# Reshaping a minibinder against a Euplotes harpa AP2/ERF domain-containing protein

The binder covered one face of a helix and the neighboring loops on its target, an AP2/ERF domain-containing protein from Euplotes harpa. This surface combined aliphatic and aromatic side chains with acidic and basic ones.

Target sequence: MSKYDFSGKATALLDVLLSFGNKTVVEGKAKSASRARSASQSRSQFIGVSKNGDKWQALITVNKRKTYIGSYSCEQHAAVAFDFYSIVLHYFTATTNFSYAKQDVIDMIANFKNNGDELRPEELHF

Starting minibinder, 77 residues: QYNLGSIEGQQLYPTREHLERALEEAERRRKVTEDQRRRILAALGEADRALRNGTKDERARIANILVDYVYELRQNQ

Folding the sequences together gives this model.
């Protein structure tokens, strides 16, 4: 587990988001031609995601060290998990796999906090 | 397919007014030390030039500073 205070930072981000208008979004980085290059069996098309056996792992760099986020049965859930932790680390300058509206980010933060500071992407319905 | 992109074309970076409102709200209910206030005013002073000519990336960086300021204020309680 990282020394980074994900819980406290997520709460601060939530506080700021609630002060903004309805149309604030976090813009995702589209995977285009580079996805074709990452389509090998052992690699994911998503940033921070790699296959490990029958599961998909998500990792993110925190303070220059790769940090394990979790393992997921669904590739897309690993990608959403990466995106959440990227958003809590880098806020409005985060690099993400998908695009999120303000409400989507609020829902992810609520999920994270409701599950003891652990994102459960399978519970999210965007 | 996972349904993540349901809100299309909604890239909205904070405006100067959003940032000012968020700062006011953050400080309204929390103690602010003199050092914290000085640091945020210095950071916002540097950012003010960017807001006048600002790209979305510049406004996003200013918003990031505000989030960390709010985080710091929350530690004061």
């Amino acid at each position: 587990m990282s020394k980074y205070d994900f819980s406290g930072k997520a709460t601060a981000l939530l506080d700021v988001l609630l002060s903004f208008g309805n149309k604030t979004v976090v813009e995702g980085k589209a995977k285009s031609a580079s996805r074709a290059r990452s389509a090998s069996q052992s690699r994911s098309q998503f940033i921070g995601v790699s296959k490990n056996g029958d599961k998909w792992q998500a990792l993110i760099t925190v303070n220059k060290r790769k940090t394990y986020i979790g393992s997921y049965s669904c590739e897309q859930h690993a990608a959403v998990a990466f995106d959440f932790y990227s958003i809590v680390l880098h806020y409005f300058t985060a690099t993400t796999n998908f695009s999120y509206a303000k409400q989507d980010v609020i829902d992810m933060i609520a999920n994270f906090k409701n599950n003891g500071d652990e994102l459960r992407p399978e519970e999210l319905h965007f | 397919q996972y349904n993540l992109g349901s809100i299309e074309g909604q890239q909205l970076y904070p405006t100067r007014e959003h940032l000012e409102r968020a700062l006011e709200e953050a400080e309204r209910r929390r103690k602010v030390t003199e050092d914290q206030r000085r640091r945020i005013l210095a950071a916002l002073g540097e950012a003010d030039r960017a807001l006048r000519n600002g790209t979305k990336d510049e406004r996003a960086r200013i918003a990031n500073i505000l989030v960390d300021y709010v985080y710091e204020l929350r530690q004061n309680q």

Every structure and outcome described here was computed, and none came from a binding measurement.

At the start, binder helix 3 lay against target A12, L13, V16, Y91 and F92, while binder helix 1 reached target F20 and T24. Each new design was built from the best one so far, called the reference, and compared with it.

## Helix 1 and the middle of helix 3

The replacement L12F, in binder helix 1, was predicted to be harmless, leaving the design about level with the start. Leucine had rested against target T24, whereas phenylalanine met target V25, and binder D68 stopped packing against target Y91. The larger ring apparently just exchanged one loop contact for another, and it was not kept.

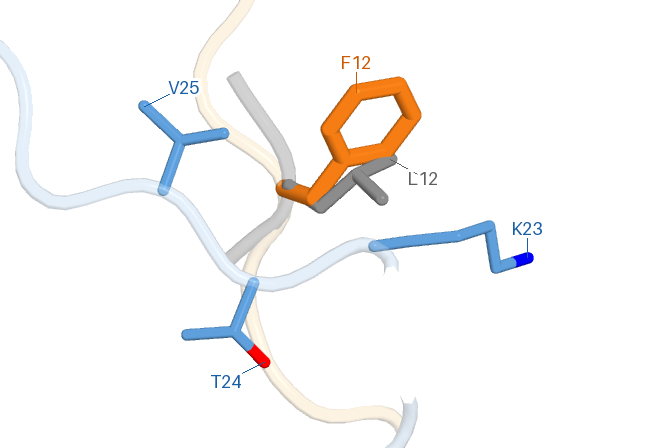
Binder replacement L12F is shown with the old side chain in gray, the new one in orange, and target K23, T24 and V25 in blue. Dashes in these pictures mark polar contacts in a single prediction; the text counts only contacts that most of the models share.

In binder helix 3, V67Y was predicted to be very helpful. Valine had touched target A12, L13, V16, Y91 and F92. Tyrosine gave up V16 and F92 but reached target K9 and V88, hydrogen bonding to their backbones. The binder shifted, bringing its I7 against target E27 and its Q11 against target V25 and F92, while its R30 and K56 lost their salt bridges. A ring tipped with a hydroxyl can both cover nonpolar surface and satisfy backbone groups, which may explain the gain, although the new pose could also have contributed. This design became the reference.

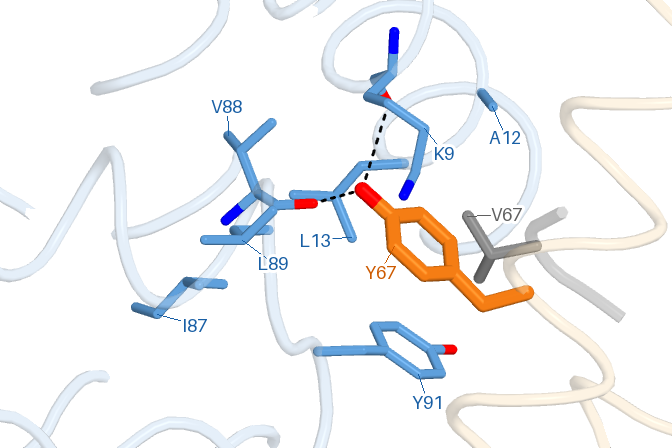
Binder replacement V67Y is drawn with target residues including K9, A12, L13, V88 and Y91.

## Around target Y91, F92 and T93

The prediction for T15V, in binder helix 1, was that it would be very harmful. Threonine had lain against target V16 and Y91 and hydrogen bonded to Y91; valine retained only the V16 contact. Binder Y67 also lost touch with target V88. Since valine is nearly the same size as threonine, the missing hydroxyl was a plausible cause in this pose. T15 stayed.

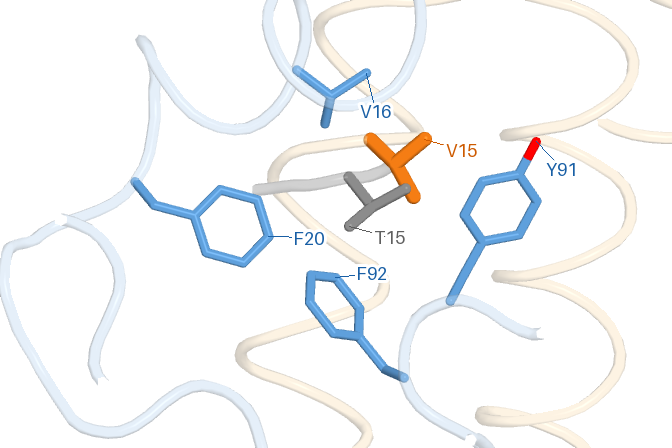
Binder replacement T15V appears beside target V16, F20, Y91 and F92.

L12M, on the same helix, was predicted to be strongly harmful. In this reference, binder L12 had no persistent partner. Methionine found target F92, but the binder moved, and the hydrogen bonds from its Q11 to the target V25 backbone and from its T15 to target Y91 disappeared. The new contact seemed to come at the expense of how helix 1 was seated, and leucine was retained.

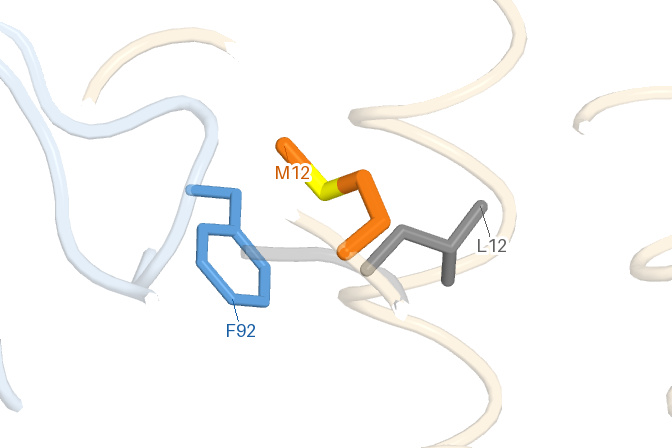
Binder replacement L12M is shown with target F92.

A design carrying R61L in binder helix 3 was set aside, as the replacement was predicted to be very harmful. Arginine had only grazed target T93, and leucine made no lasting contact, so local interactions explained little. The pose changed, however: binder L44 and L66 met target F20, while binder I7 and Q11 lost their hold on target E27, V25 and F92. A residue on the fringe may thus have influenced the placement of the whole binder.

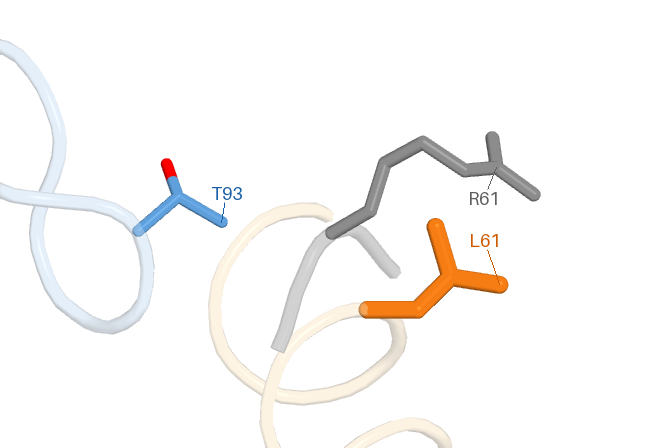
Binder replacement R61L is drawn next to target T93.

## Along the target helix and the loop beyond it

D68Y, in binder helix 3, was predicted to be severely harmful. Aspartate had formed a salt bridge with target K9. With tyrosine, the binder could not be placed reliably, so no new contacts could be read. Fitting a bulky ring where a short polar side chain had met the lysine was a possible difficulty. The reference kept D68.

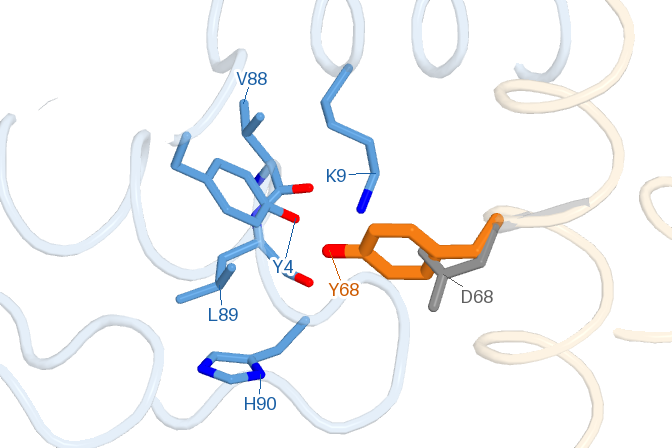
Binder replacement D68Y is overlaid on the earlier design's pose, with target Y4, K9, V88, L89 and H90.

Made together, P14F, T15L and H18F in binder helix 1 and Q75Y in helix 3 were predicted to be very harmful. Binder F14 added target N22 to the existing F20 contact. Binder Y75, replacing a glutamine that had only brushed target D5, lay against target G8, T11 and A12 and hydrogen bonded to D15. Binder L15 and F18 kept their predecessors' packing but lost the hydrogen bonds to target Y91, D15 and S19, and the pose shifted. Those polar losses may have outweighed the added surface, but no single replacement could be blamed, and none was kept.

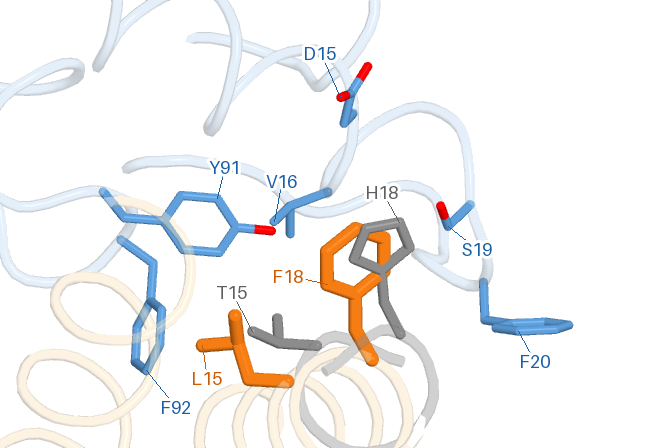
Binder replacements H18F and T15L are shown with target D15, V16, S19, F20, Y91 and F92.

At the middle of binder helix 3, Y67R was predicted to be highly harmful. Tyrosine had nestled among target K9, A12, L13, V88 and Y91, whereas the arginine design yielded no trustworthy arrangement of the complex. A positive charge was probably ill suited to this largely nonpolar site beside a lysine. The reference was unchanged.

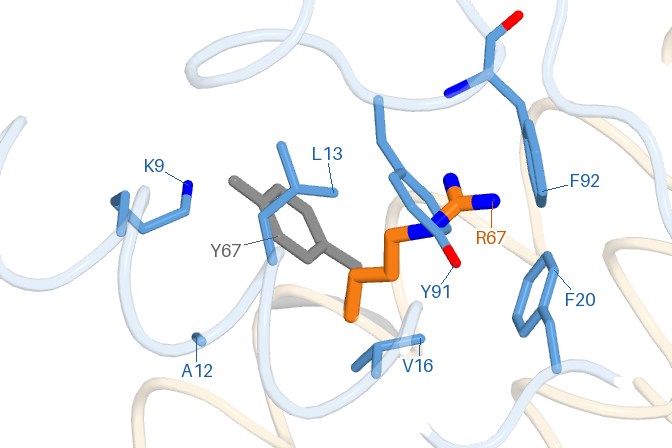
Binder replacement Y67R is laid onto the earlier design's pose, among target residues including K9, A12, L13, V16 and Y91.

P14D, in binder helix 1, was predicted to be helpful. Proline had simply leaned on target F20. Aspartate preserved that contact and added hydrogen bonds to target N22 and the backbone of G21, although binder T15 slipped off target V16. Loops often leave polar groups exposed, and a short carboxylate appeared well suited to those here. This design, carrying V67Y and P14D, became the reference.

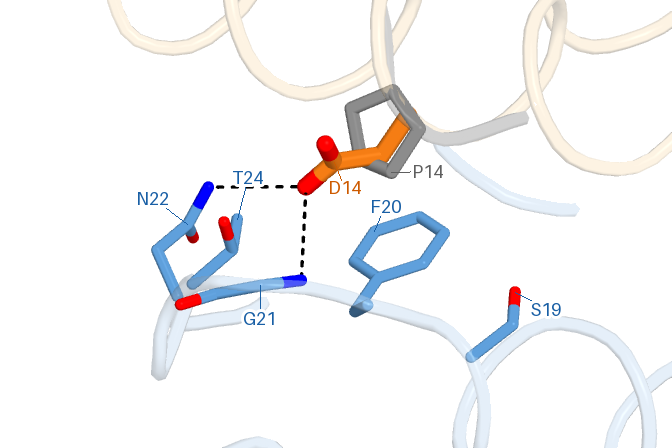
Binder replacement P14D appears with target S19, F20, G21, N22 and T24.

Earlier in helix 1, I7R was predicted to be harmless, with no clear benefit. Isoleucine had packed against target T24 and V25; arginine instead lay along target E27 and formed a salt bridge with it. Nonpolar contact seemed to have been traded for a charge pair of similar worth, and the reference stood.

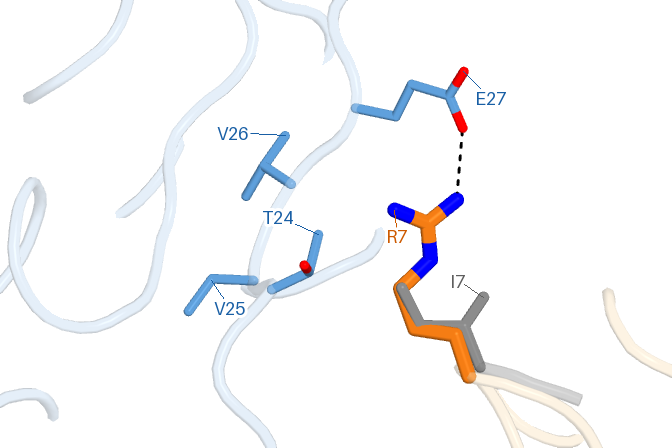
Binder replacement I7R is drawn beside target T24, V25, V26 and E27.

The replacement V70H, in binder helix 3, was predicted to be harmful. Valine had touched target V16. Histidine reached target A12 as well, but binder Y67 lost its own contact with A12. The larger, more polar ring may have competed with its neighbor for a small nonpolar patch, and it was not carried forward.

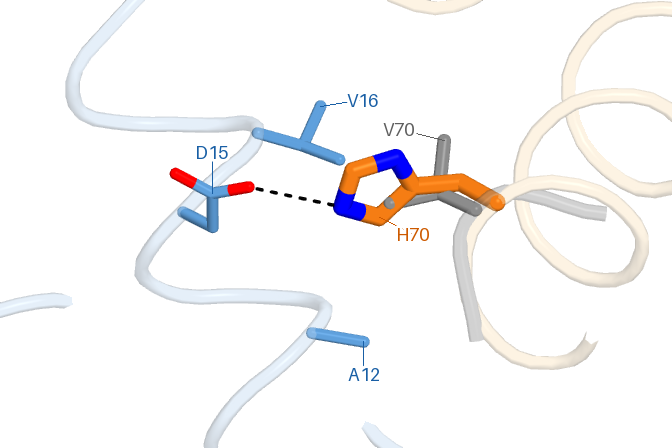
Binder replacement V70H is shown with target A12, D15 and V16.

## The aromatic patch at target F20, Y91 and F92

Q11I, in binder helix 1, made little difference and was predicted to be harmless. Glutamine had rested on target F92, and isoleucine touched both F92 and F20. A branched hydrocarbon is a reasonable partner for aromatic rings, but the added contact brought no evident gain, so the reference remained as it was.

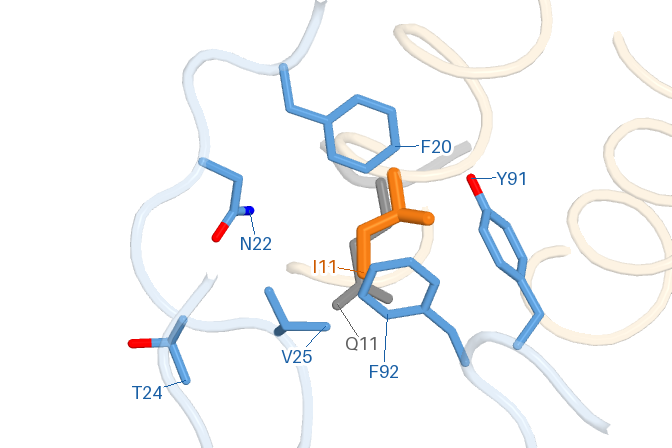
Binder replacement Q11I appears among target residues including F20, V25, Y91 and F92.

For N64I, in binder helix 3, the predicted effect was neutral. Asparagine had packed against target Y91 and hydrogen bonded to target T93 and the H90 backbone. Isoleucine lost those bonds but lay against Y91 and T93, while binder R74 picked up target T11. Packing apparently compensated for the polar interactions. N64 was retained.

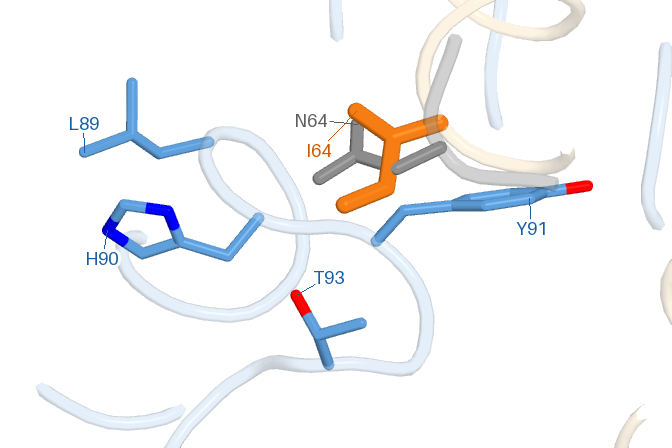
Binder replacement N64I is drawn with target L89, H90, Y91 and T93.

The neighboring replacement A63L was predicted to be harmful. Alanine had touched target Y91, and leucine extended to F92 as well. Binder R74 again met target T11, but binder N64 lost its hydrogen bond to the target H90 backbone. N64I had shed that bond without penalty, so its loss alone was an unlikely explanation; the extra bulk may have fitted poorly against the rings. Alanine stayed.

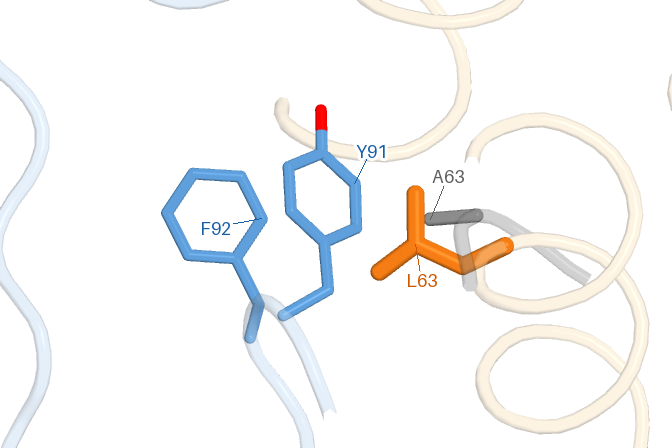
Binder replacement A63L is shown beside target Y91 and F92.

## Across both contact helices

The combination of G5S in a binder loop, I7R and Q11I in helix 1, and Y67V in helix 3 was predicted to be helpful. Binder position 5 had no stable target contact before or after. Binder R7 kept target T24, left V25 and formed a salt bridge with E27, while binder I11 added target F20 and V25 to F92. The restored binder V67 gave up tyrosine's backbone hydrogen bonds and sat against target L13, V16, Y91 and F92. Elsewhere, binder D14 exchanged its bond to target G21 for a salt bridge with K23, binder H18 gained a hydrogen bond to target D15, and binder T15 moved from target Y91 to V16.

I7R and Q11I had each been neutral alone, and tyrosine had earlier far outperformed valine, so the value of these residues seemed to depend on their surroundings. No one replacement could take the credit. All four passed into the new reference.

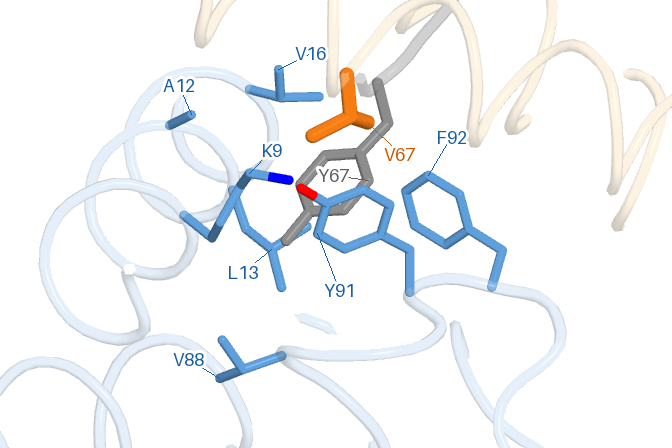
Binder replacement Y67V is drawn with target K9, A12, L13, V16, V88, Y91 and F92.

D68N, in binder helix 3, was predicted to be harmless but no improvement. Aspartate had formed a salt bridge with target K9 and had both touched and hydrogen bonded to target Y91. Asparagine only hydrogen bonded to K9, and binder V67 swapped target L13 for A12. The charge therefore looked dispensable, suggesting that size or shape had been the trouble with D68Y. The reference kept aspartate.

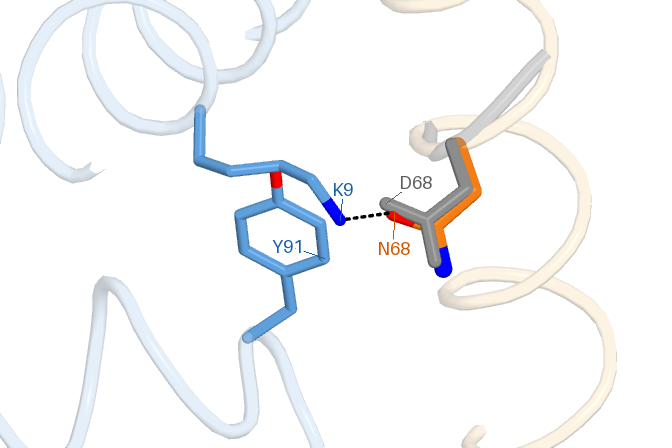
Binder replacement D68N appears with target K9 and Y91.

As a group, R7H in binder helix 1 and A63L, V67P and Y71N in helix 3 were predicted to be very harmful. Binder H7 lost the salt bridge to target E27 but bonded to the V25 backbone, and binder L63 added target T93 to F92. Binder P67 lost target L13 and F92. Binder N71 touched only target A12, where tyrosine had also covered D5, G8 and K9 and hydrogen bonded to D5. Binder N64 also lost contacts with target H90 and Y91. Proline tends to disrupt helices and asparagine covers less surface than tyrosine, so either could have contributed, as could L63. The group was rejected.

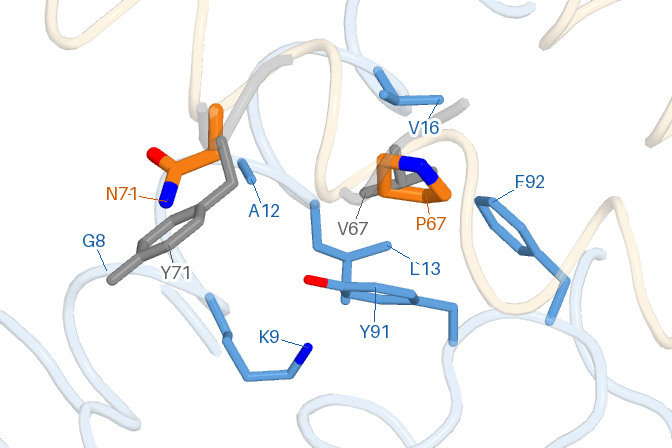
Binder replacements V67P and Y71N are shown with target G8, K9, A12, L13, V16, Y91 and F92.

## The whole interface

The best design carried G5S, I7R, Q11I and P14D, with position 67 back at its original valine. It was predicted to be far better than the start, and its interface was modelled with confidence.

Final sequence: QYNLSSREGQILYDTREHLERALEEAERRRKVTEDQRRRILAALGEADRALRNGTKDERARIANILVDYVYELRQNQ

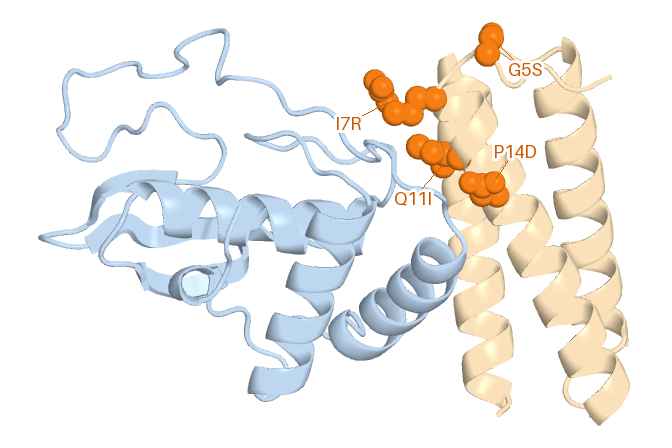
The whole final complex is shown with the target in pale blue, the binder in pale orange, and side chains that differ from the start as orange spheres.

On binder helix 3, the predictions favored an uncharged packing residue at position 67 against target L13 and Y91: tyrosine in the starting context, or valine alongside the remodelled helix 1. Beside it they preferred compact side chains at 63 and 70 and a short polar one at 68, facing target K9, while 64 accepted asparagine or isoleucine. Binder Y71 and R74 extended the interface to target D5 and D15, though neither was tested alone.

On binder helix 1, they favored aspartate at 14 for the loop following target F20 and, as part of a combination, arginine at 7 toward target E27 and isoleucine at 11 against target F20, V25 and F92. Designs fared better with the polar binder residues T15 and H18 left in place, although H18 was changed only in a group.

The predictions argued against arginine at binder position 67, and possibly proline, and against the bulkier residues tried at 63, 68 and 70. They also disfavored L12M and R61L, which gained contacts in one place while helix 1 lost them in another.